# Mutating an antibody Fv against a luciferase domain-containing protein

The target is a luciferase domain-containing protein from Thermopolyspora flexuosa.

Target, whose residues carry no prefix: MATPIRSPRNRMAPYVEQAIANLREWPDVRMREAGEDEVVFTAGGTPVVRLTRDGLAALHLTRPVIERLSGSLCASGLFLSLAEEGWVAMRVQTAADFDLLLALVSLAIKANM

Starting Fv, with heavy (H:) and light (L:) chains each numbered sequentially: VH: QVQLVQSGAEVKKPGSSVKVSCKASGGFVAVIFFSWVRQAPGQGLEWMGWINSFDGEKNYAQKFQGRVIITADESSNTAYMELNSLKSEDTAVYYCAKMALLPYNPRTRESILVINIWGQGTMVTVSS VL: DIVLTQTPLSLPVSLGDQASISCRSSQSLLHSNGNNYLHWYLQKPGQSPKLLIYKASNRESGVPDRFSGSGSGTDFTLKISRVEAEDLGVYFCSQSLSSSNITFGAGTKLELK

Here is the predicted structure of the unmutated complex.
Amino acid sequence: MATPIRSPRNRMAPYVEQAIANLREWPDVRMREAGEDEVVFTAGGTPVVRLTRDGLAALHLTRPVIERLSGSLCASGLFLSLAEEGWVAMRVQTAADFDLLLALVSLAIKANM
Amino acid sequence: QVQLVQSGAEVKKPGSSVKVSCKASGGFVAVIFFSWVRQAPGQGLEWMGWINSFDGEKNYAQKFQGRVIITADESSNTAYMELNSLKSEDTAVYYCAKMALLPYNPRTRESILVINIWGQGTMVTVSS
Amino acid sequence: DIVLTQTPLSLPVSLGDQASISCRSSQSLLHSNGNNYLHWYLQKPGQSPKLLIYKASNRESGVPDRFSGSGSGTDFTLKISRVEAEDLGVYFCSQSLSSSNITFGAGTKLELK
Repeated sequence: MATPIRSPRNRMAPYVEQAIANLREWPDVRMREAGEDEVVFTAGGTPVVRLTRDGLAALHLTRPVIERLSGSLCASGLFLSLAEEGWVAMRVQTAADFDLLLALVSLAIKANM
Repeated sequence: QVQLVQSGAEVKKPGSSVKVSCKASGGFVAVIFFSWVRQAPGQGLEWMGWINSFDGEKNYAQKFQGRVIITADESSNTAYMELNSLKSEDTAVYYCAKMALLPYNPRTRESILVINIWGQGTMVTVSS
Repeated sequence: DIVLTQTPLSLPVSLGDQASISCRSSQSLLHSNGNNYLHWYLQKPGQSPKLLIYKASNRESGVPDRFSGSGSGTDFTLKISRVEAEDLGVYFCSQSLSSSNITFGAGTKLELK
């Protein structure tokens, strides 16, 4: 393999690239590429966050945590439901979104320990 | 986008206690690292402690151990700082702040935090 | 406790001047991960402090590019390339190498000659 296989569709949104750079330094998680458009971080083998090329982050908060936070998640208007139980999604478009993302990944790691 | 609004100014006598509140609003605020910092008139900044509003994880500055109690109420997105056994030297503006996570410390597994949003401050005057 | 020593304590300037503020730490703030956990704040008269620079050289969102931070280990510098009236106030450096021991420098007052 003479060069890394990286196509234009593997370029991540700026805050997603920043999130990947930060999360790679976290000792509790390991990074995997999932196709060309997605990066997954796992904690102890369990997926905790999925980051897509276009700036979407899916967070494995778990069902009990989502139930505890349901009022706040809904009231914020920042989160999308996912079909997969225990997961919520957010767009990461601003510095404030990025700060929130890191806090929620920390929570997701704890919730899946 | 997150905003922190603190309770109003207080005048206290030596030996009493004060409890300052800090309410977070804007966006999603149910999981916040709240920090408390004070500033005596004309002086620098002095960190007092922080709390994670979701799980109650907290740290106090050694100087305030035994005198400060920091709490958070997840349902109201409000943090509290109580300082006991007040002295005239405790006259200061007390700031609530939000902290953001920075790259994790792999050796200690400790979250590394930075204060990035400050409340408006609460003046506490301790006088006889 | 990690002691932060700022110089100068007072910095008289004219508008349009370049300004340079030093912060020296009693211990290295360079973590084994390559980051320096040294931050800069500005407190304008009558206002709360505001984050300008985090991890020595990263500008916080919304901070003008005339502010720049540099340095590593124990010696750090904040530069303002062209001072404007809105830049006047007290500048504090701060370290957060440990979440149980956050400290601030004494401040540098940037004021008109």

Every structure and effect described here comes from a computed prediction of the interface, not from measurement.

## Step 1: H:Phe54Ile

What happens when isoleucine replaces this CDR-H2 phenylalanine?

Result: The Fv is predicted to bind far more weakly. H:Phe54 lies against the target's helical residues Arg68, Leu69 and Leu107, and its backbone hydrogen-bonds to Arg68. The mutant cannot be placed on the target with confidence, so its contacts are unknown. A short, branched side chain probably cannot cover the surface that a flat ring does. The starting design remains the template, the best design so far and the one each mutation is made on.

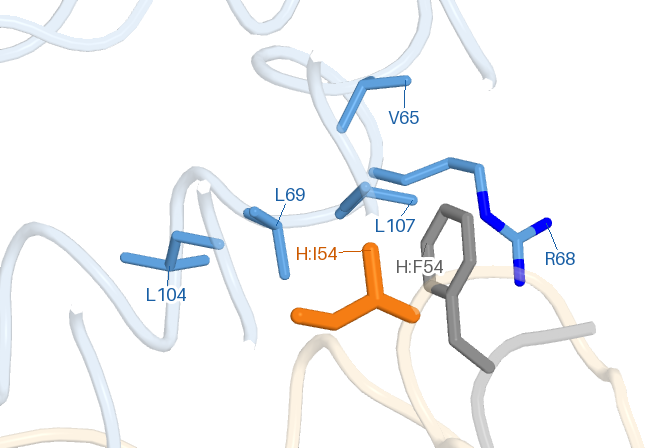
H:Phe54Ile near the target's Arg68, Leu69 and Leu107, with the old side chain in gray, the new one in orange and target residues in blue. In every panel, a dashed line is a polar contact in that particular model; only those that persist from model to model count as bonds in the text.

## Step 2: H:Phe28Trp

How does tryptophan compare with phenylalanine at this CDR-H1 position?

Result: Computed binding drops sharply. H:Phe28 nestles among Ser72, Leu73, Ser76, Phe79 and Leu100, a largely nonpolar patch built from helix and loop residues. With tryptophan, no reliable binding mode emerges. The site may fit a single ring too closely to accept the larger indole. The template keeps its phenylalanine.

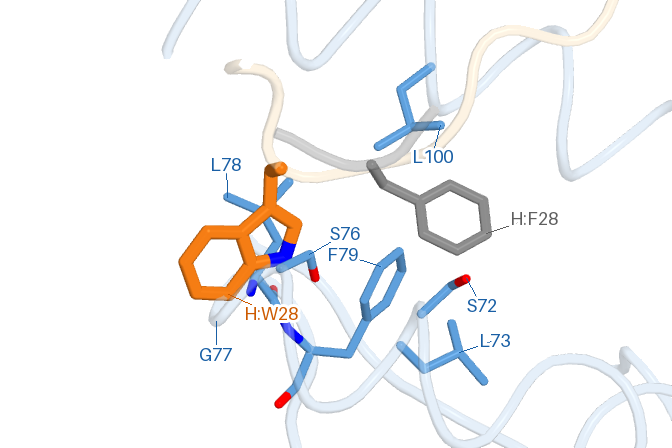
H:Phe28Trp overlaid on the template's pose, near the target's Leu73, Phe79 and Leu100.

## Step 3: L:Ser61Ala

What follows from removing a hydroxyl group in CDR-L2?

Result: Predicted affinity is essentially unchanged. Serine only grazes the target's Ala95, and alanine does the same, so the hydroxyl appears to contribute little. Elsewhere H:Phe28 picks up a contact with Leu104, with no evident benefit. The mutation is not carried forward.

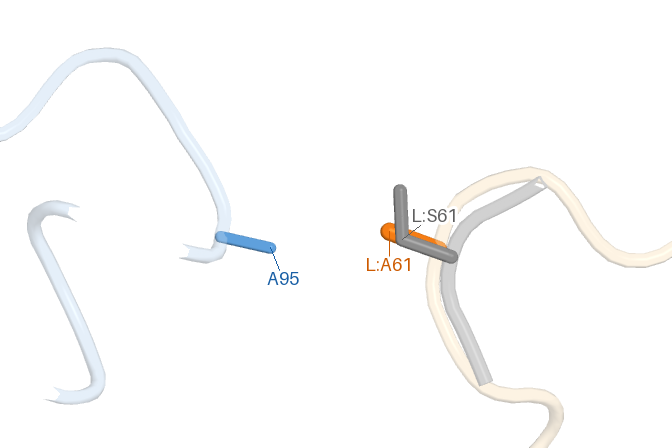
L:Ser61Ala beside the target's Ala95.

## Step 4: H:Phe28Lys

What does a flexible, positively charged side chain do at H:28?

Result: It is predicted to destabilize the complex severely. The ring that rested on Leu73, Phe79 and Leu100 is gone, and the modelled placement is too uncertain to show what lysine touches. Burying a charge among nonpolar groups is costly, and a thin chain is unlikely to fill a ring's space. The template stays as it is.

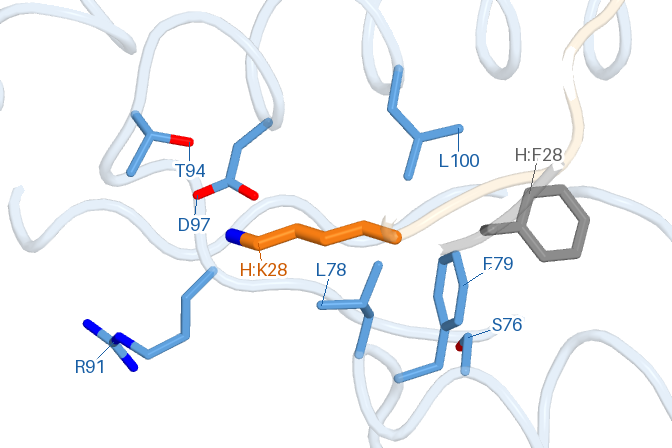
H:Phe28Lys superimposed on the template's pose, with the target's Phe79, Asp97 and Leu100.

## Step 5: H:Val31Leu

What is the effect of one more carbon at this CDR-H1 position?

Result: Computed binding goes down. Valine only brushes Leu69 and Leu107, whereas leucine presses against Leu104 and Leu107. Meanwhile the salt bridge from H:Glu57 to Lys110 disappears. The added bulk may nudge the neighbouring loops out of place, although the contacts do not establish a cause. Valine is retained.

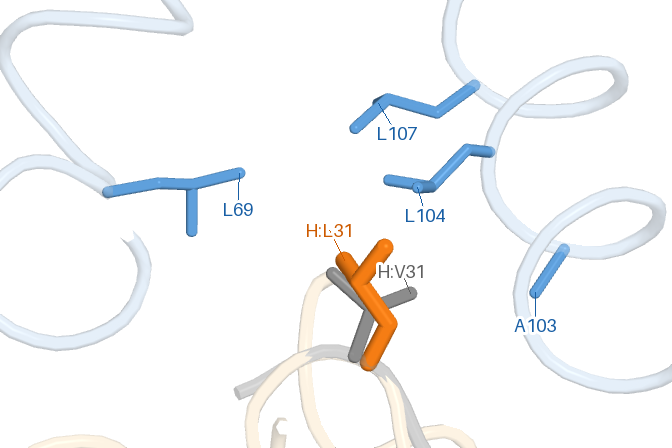
H:Val31Leu among the target's Leu69, Ala103, Leu104 and Leu107.

## Step 6: H:Gly27Ser

How does the complex respond when this CDR-H1 glycine gains a side chain?

Result: Predicted affinity decreases steeply. H:Gly27 makes only glancing contact with Ser76 and Leu78, and the serine variant has no dependable pose, so contacts offer little explanation. Glycine allows backbone angles and close approaches that other residues do not, and the loop may need that freedom to seat the adjacent H:Phe28. Glycine stays in the template.

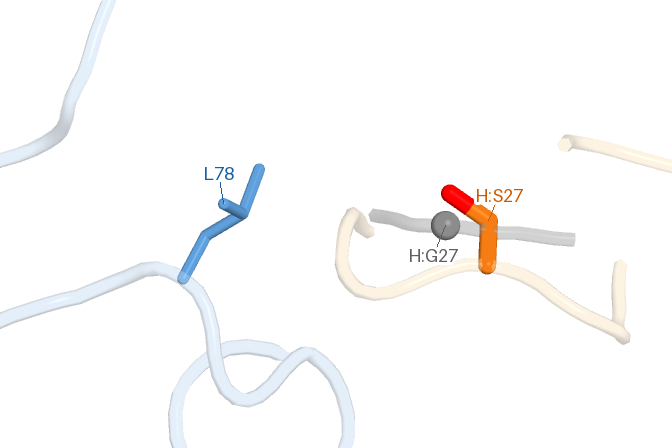
H:Gly27Ser next to the target's Leu78.

## Step 7: H:Asp55Glu

What changes when this CDR-H2 acid grows by one methylene?

Result: Computed binding holds about steady. Aspartate forms a salt bridge with the target's Lys110, and glutamate keeps that bridge while also lying against the lysine. H:Glu57 loses its own bridge to Lys110, so the gain and loss may cancel. That same bridge broke in step 5, which suggests that its loss alone does not explain the decline there. The template keeps aspartate.

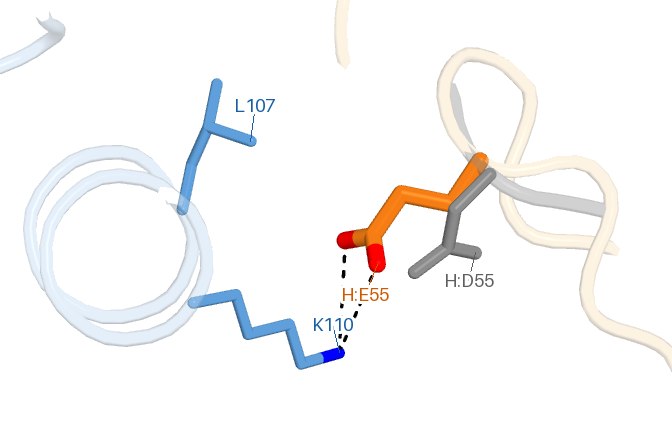
H:Asp55Glu with the target's Leu107 and Lys110.

## Step 8: H:Phe28Leu

How does an aliphatic side chain fare in place of the ring at H:28?

Result: This mutation is expected to hurt badly. Phenylalanine spans the patch from Ser72 to Phe79 and Leu100, while the leucine variant finds no convincing position on the target. Leucine is nonpolar too, so hydrophobicity alone seems insufficient, and the ring's size and flatness probably matter. The mutation is discarded.

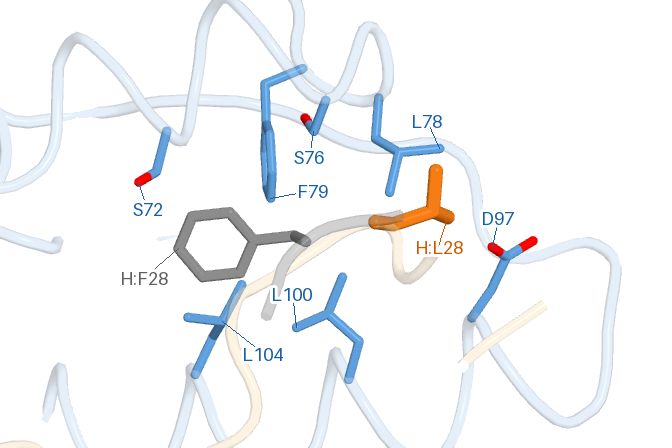
H:Phe28Leu laid onto the template's pose, near the target's Ser72, Ser76, Phe79 and Leu100.

## Step 9: H:Ala100Tyr

What comes of putting a large aromatic residue at this small CDR-H3 position?

Result: The variant is predicted to bind more weakly. Alanine scarcely reaches the target's Asp99, and tyrosine makes fuller contact with it. That added contact does not explain the decline by itself, but a bulky ring might shield the carboxylate from water or crowd CDR-H3. Alanine remains.

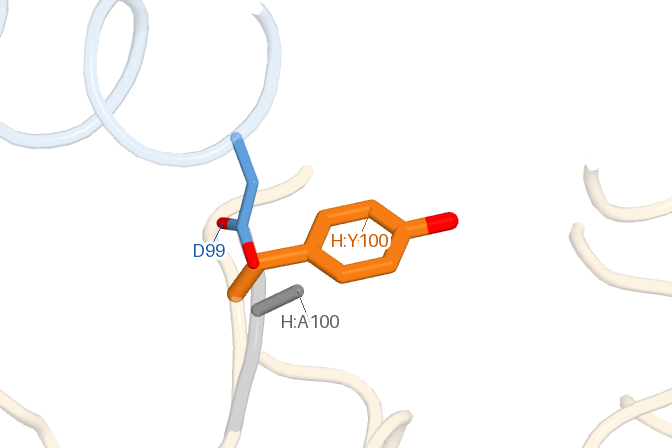
H:Ala100Tyr beside the target's Asp99.

## Step 10: H:Phe54Leu

How does leucine compare with phenylalanine at H:54?

Result: Computed binding falls a long way. The template's ring rests on Arg68, Leu69 and Leu107, but no trustworthy complex is obtained with leucine. Since isoleucine behaves the same way, the likely problem is the missing aromatic surface rather than where the side chain branches. The template is unchanged.

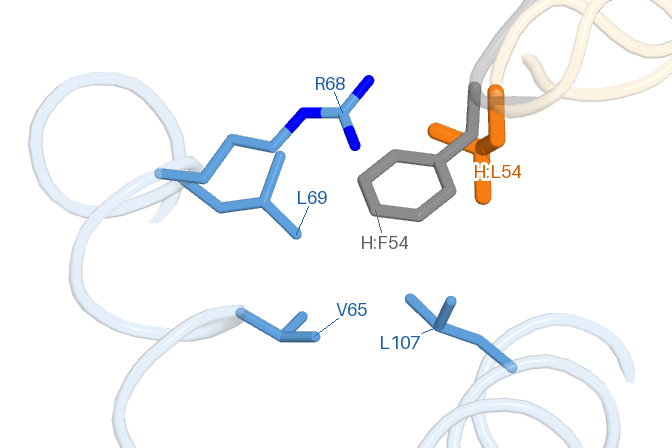
H:Phe54Leu overlaid on the template's pose, with the target's Val65, Arg68, Leu69 and Leu107.

## Step 11: H:Tyr104His

What happens when histidine replaces this CDR-H3 tyrosine?

Result: The Fv is predicted to bind much more tightly. Tyrosine lies on the target's loop residues Trp26 and Pro27 and hydrogen-bonds to Asp28, whereas histidine keeps only the Trp26 contact. Elsewhere H:Pro103 gains Trp26, and both H:Phe28 and H:Val31 settle onto Leu69. In exchange, H:Leu101 leaves Leu102 and H:Pro106 leaves Pro27.

The mutated residue itself touches less, so its own contacts do not account for the gain. The smaller ring may let the whole Fv sit more comfortably. This variant becomes the template.

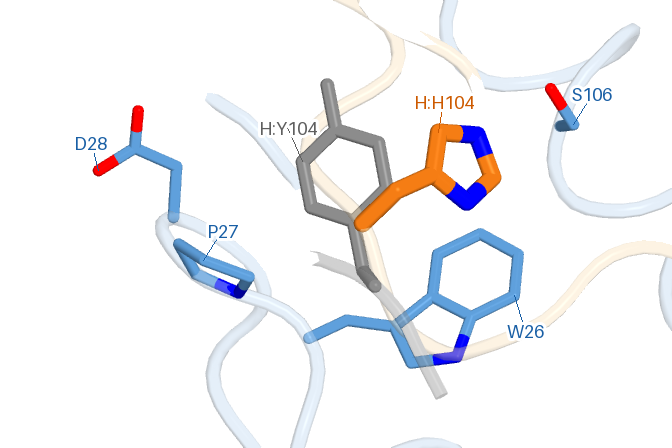
H:Tyr104His beside the target's Trp26, Pro27 and Asp28.

## Step 12: H:Phe28Tyr

What does adding a hydroxyl to the ring at H:28 do?

Result: Predicted affinity decreases. Phenylalanine in the current template contacts Leu69, Ser72, Leu73, Ser76, Phe79 and Leu100, but tyrosine gives these up and rests on Leu78. The rest of the interface shifts too: H:Phe54 loses its packing on Arg68 and Leu107, and H:Val31 leaves Leu69. New contacts from H:Ile32 to Leu100 and from H:Glu74 to Ser72, the latter including a hydrogen bond, apparently do not compensate.

As with the other replacements here, the likely reason is a site closely matched to a plain phenyl ring. The template keeps H:Phe28.

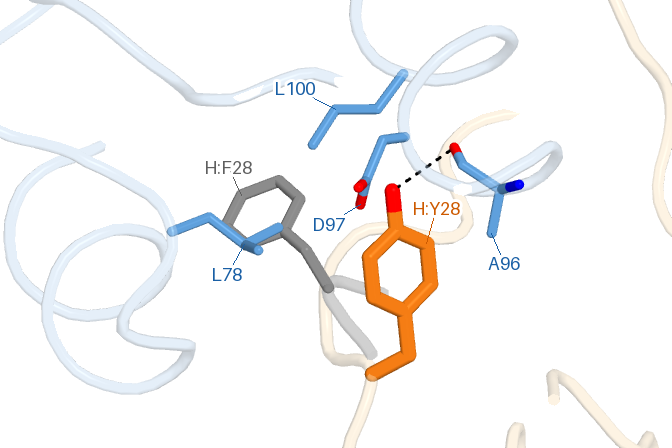
H:Phe28Tyr near the target's Leu78, Asp97 and Leu100, with the template binder laid onto the variant's pose.

## Step 13: L:Tyr54Trp

How does a larger aromatic residue behave at this light-chain framework position?

Result: Computed binding hardly moves. Tyrosine skims the target's Gln18, and tryptophan skims Asn22 instead, so neither ring is much engaged. The hydrogen bond from L:Asn35 to Glu25 is lost without an evident penalty. The mutation is not adopted.

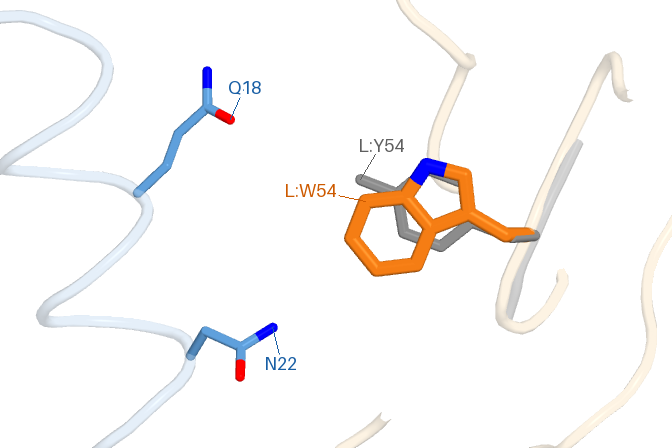
L:Tyr54Trp near the target's Gln18 and Asn22.

## Step 14: H:Pro103His

What follows when this CDR-H3 proline becomes histidine?

Result: The mutation is predicted to stabilize the complex. Histidine lies against Glu25 and Trp26, just as proline does, so the visible changes are elsewhere. H:Leu101 moves from Ala103 to Trp26, H:Pro106 reaches Val29, and H:Phe28 and H:Val31 lose their contacts with Leu69.

Removing proline's backbone constraint may let CDR-H3 wrap around the target's loop, and a polar ring is a reasonable neighbour for both a glutamate and a tryptophan. The new template carries H:His103 alongside H:His104.

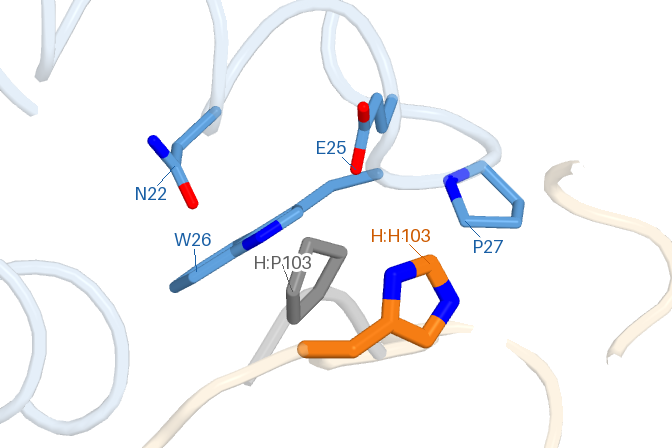
H:Pro103His with the target's Asn22, Glu25, Trp26 and Pro27.

## Step 15: L:Asn35Arg

What is the effect of a positive charge at this CDR-L1 position?

Result: Predicted affinity stays about the same. Asparagine hydrogen-bonds to the target's Glu25, and arginine turns that link into a salt bridge. Such a pair may gain little once the costs of shedding water and ordering a long side chain are paid. The template keeps asparagine.

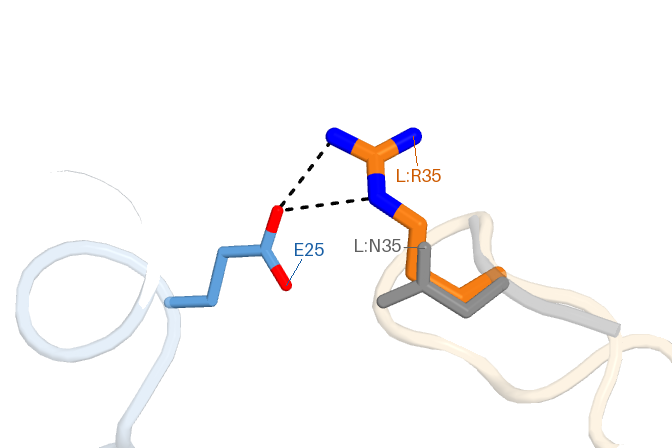
L:Asn35Arg beside the target's Glu25.

## The final design

The best design overall is H:Pro103His + H:Tyr104His. It is predicted to bind much more tightly than the starting Fv, and its interface is modelled with confidence.

Final sequence: VH: QVQLVQSGAEVKKPGSSVKVSCKASGGFVAVIFFSWVRQAPGQGLEWMGWINSFDGEKNYAQKFQGRVIITADESSNTAYMELNSLKSEDTAVYYCAKMALLHHNPRTRESILVINIWGQGTMVTVSS VL: DIVLTQTPLSLPVSLGDQASISCRSSQSLLHSNGNNYLHWYLQKPGQSPKLLIYKASNRESGVPDRFSGSGSGTDFTLKISRVEAEDLGVYFCSQSLSSSNITFGAGTKLELK

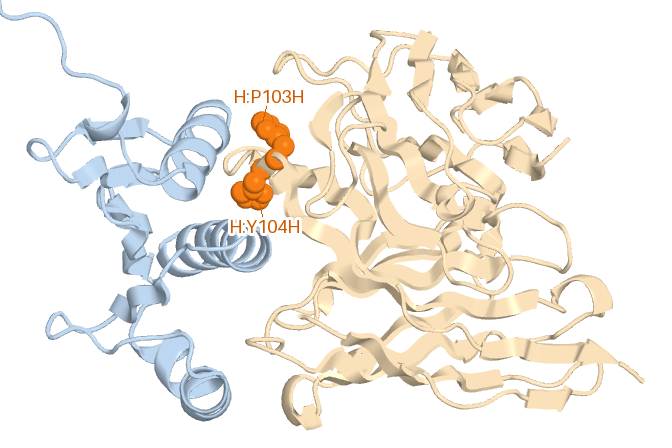
The final complex, with the target in pale blue, the binder in pale orange and the side chains that differ from the start as orange spheres.

## What this target wants from a binder

The predictions favor two phenylalanine anchors: H:Phe28 on the patch around Leu73, Phe79 and Leu100, and H:Phe54 against Val65, Arg68, Leu69 and Leu107. Every replacement tried at either position lowers computed binding, whether it is larger, aliphatic, charged or hydroxylated. At the target's Trp26, they favor compact, polar rings, with histidine at both H:103 and H:104 and H:Leu101 alongside.

Polar links complete the modelled interface. H:Asp55 pairs with Lys110, H:Glu74 with Arg68, H:Lys98 with Asp99 and H:Arg107 with Asp28, while H:Asn116 and L:Asn35 hydrogen-bond to Asp99 and Glu25. Of these, only H:55 and L:35 are tested, and each accepts a longer side chain of complementary charge with no predicted gain. The light-chain edge at L:54 and L:61 seems similarly indifferent.

Besides leaving the anchors intact, the predictions favor avoiding extra bulk at H:Gly27, H:Val31 and H:Ala100, even where a larger side chain would touch more of the target.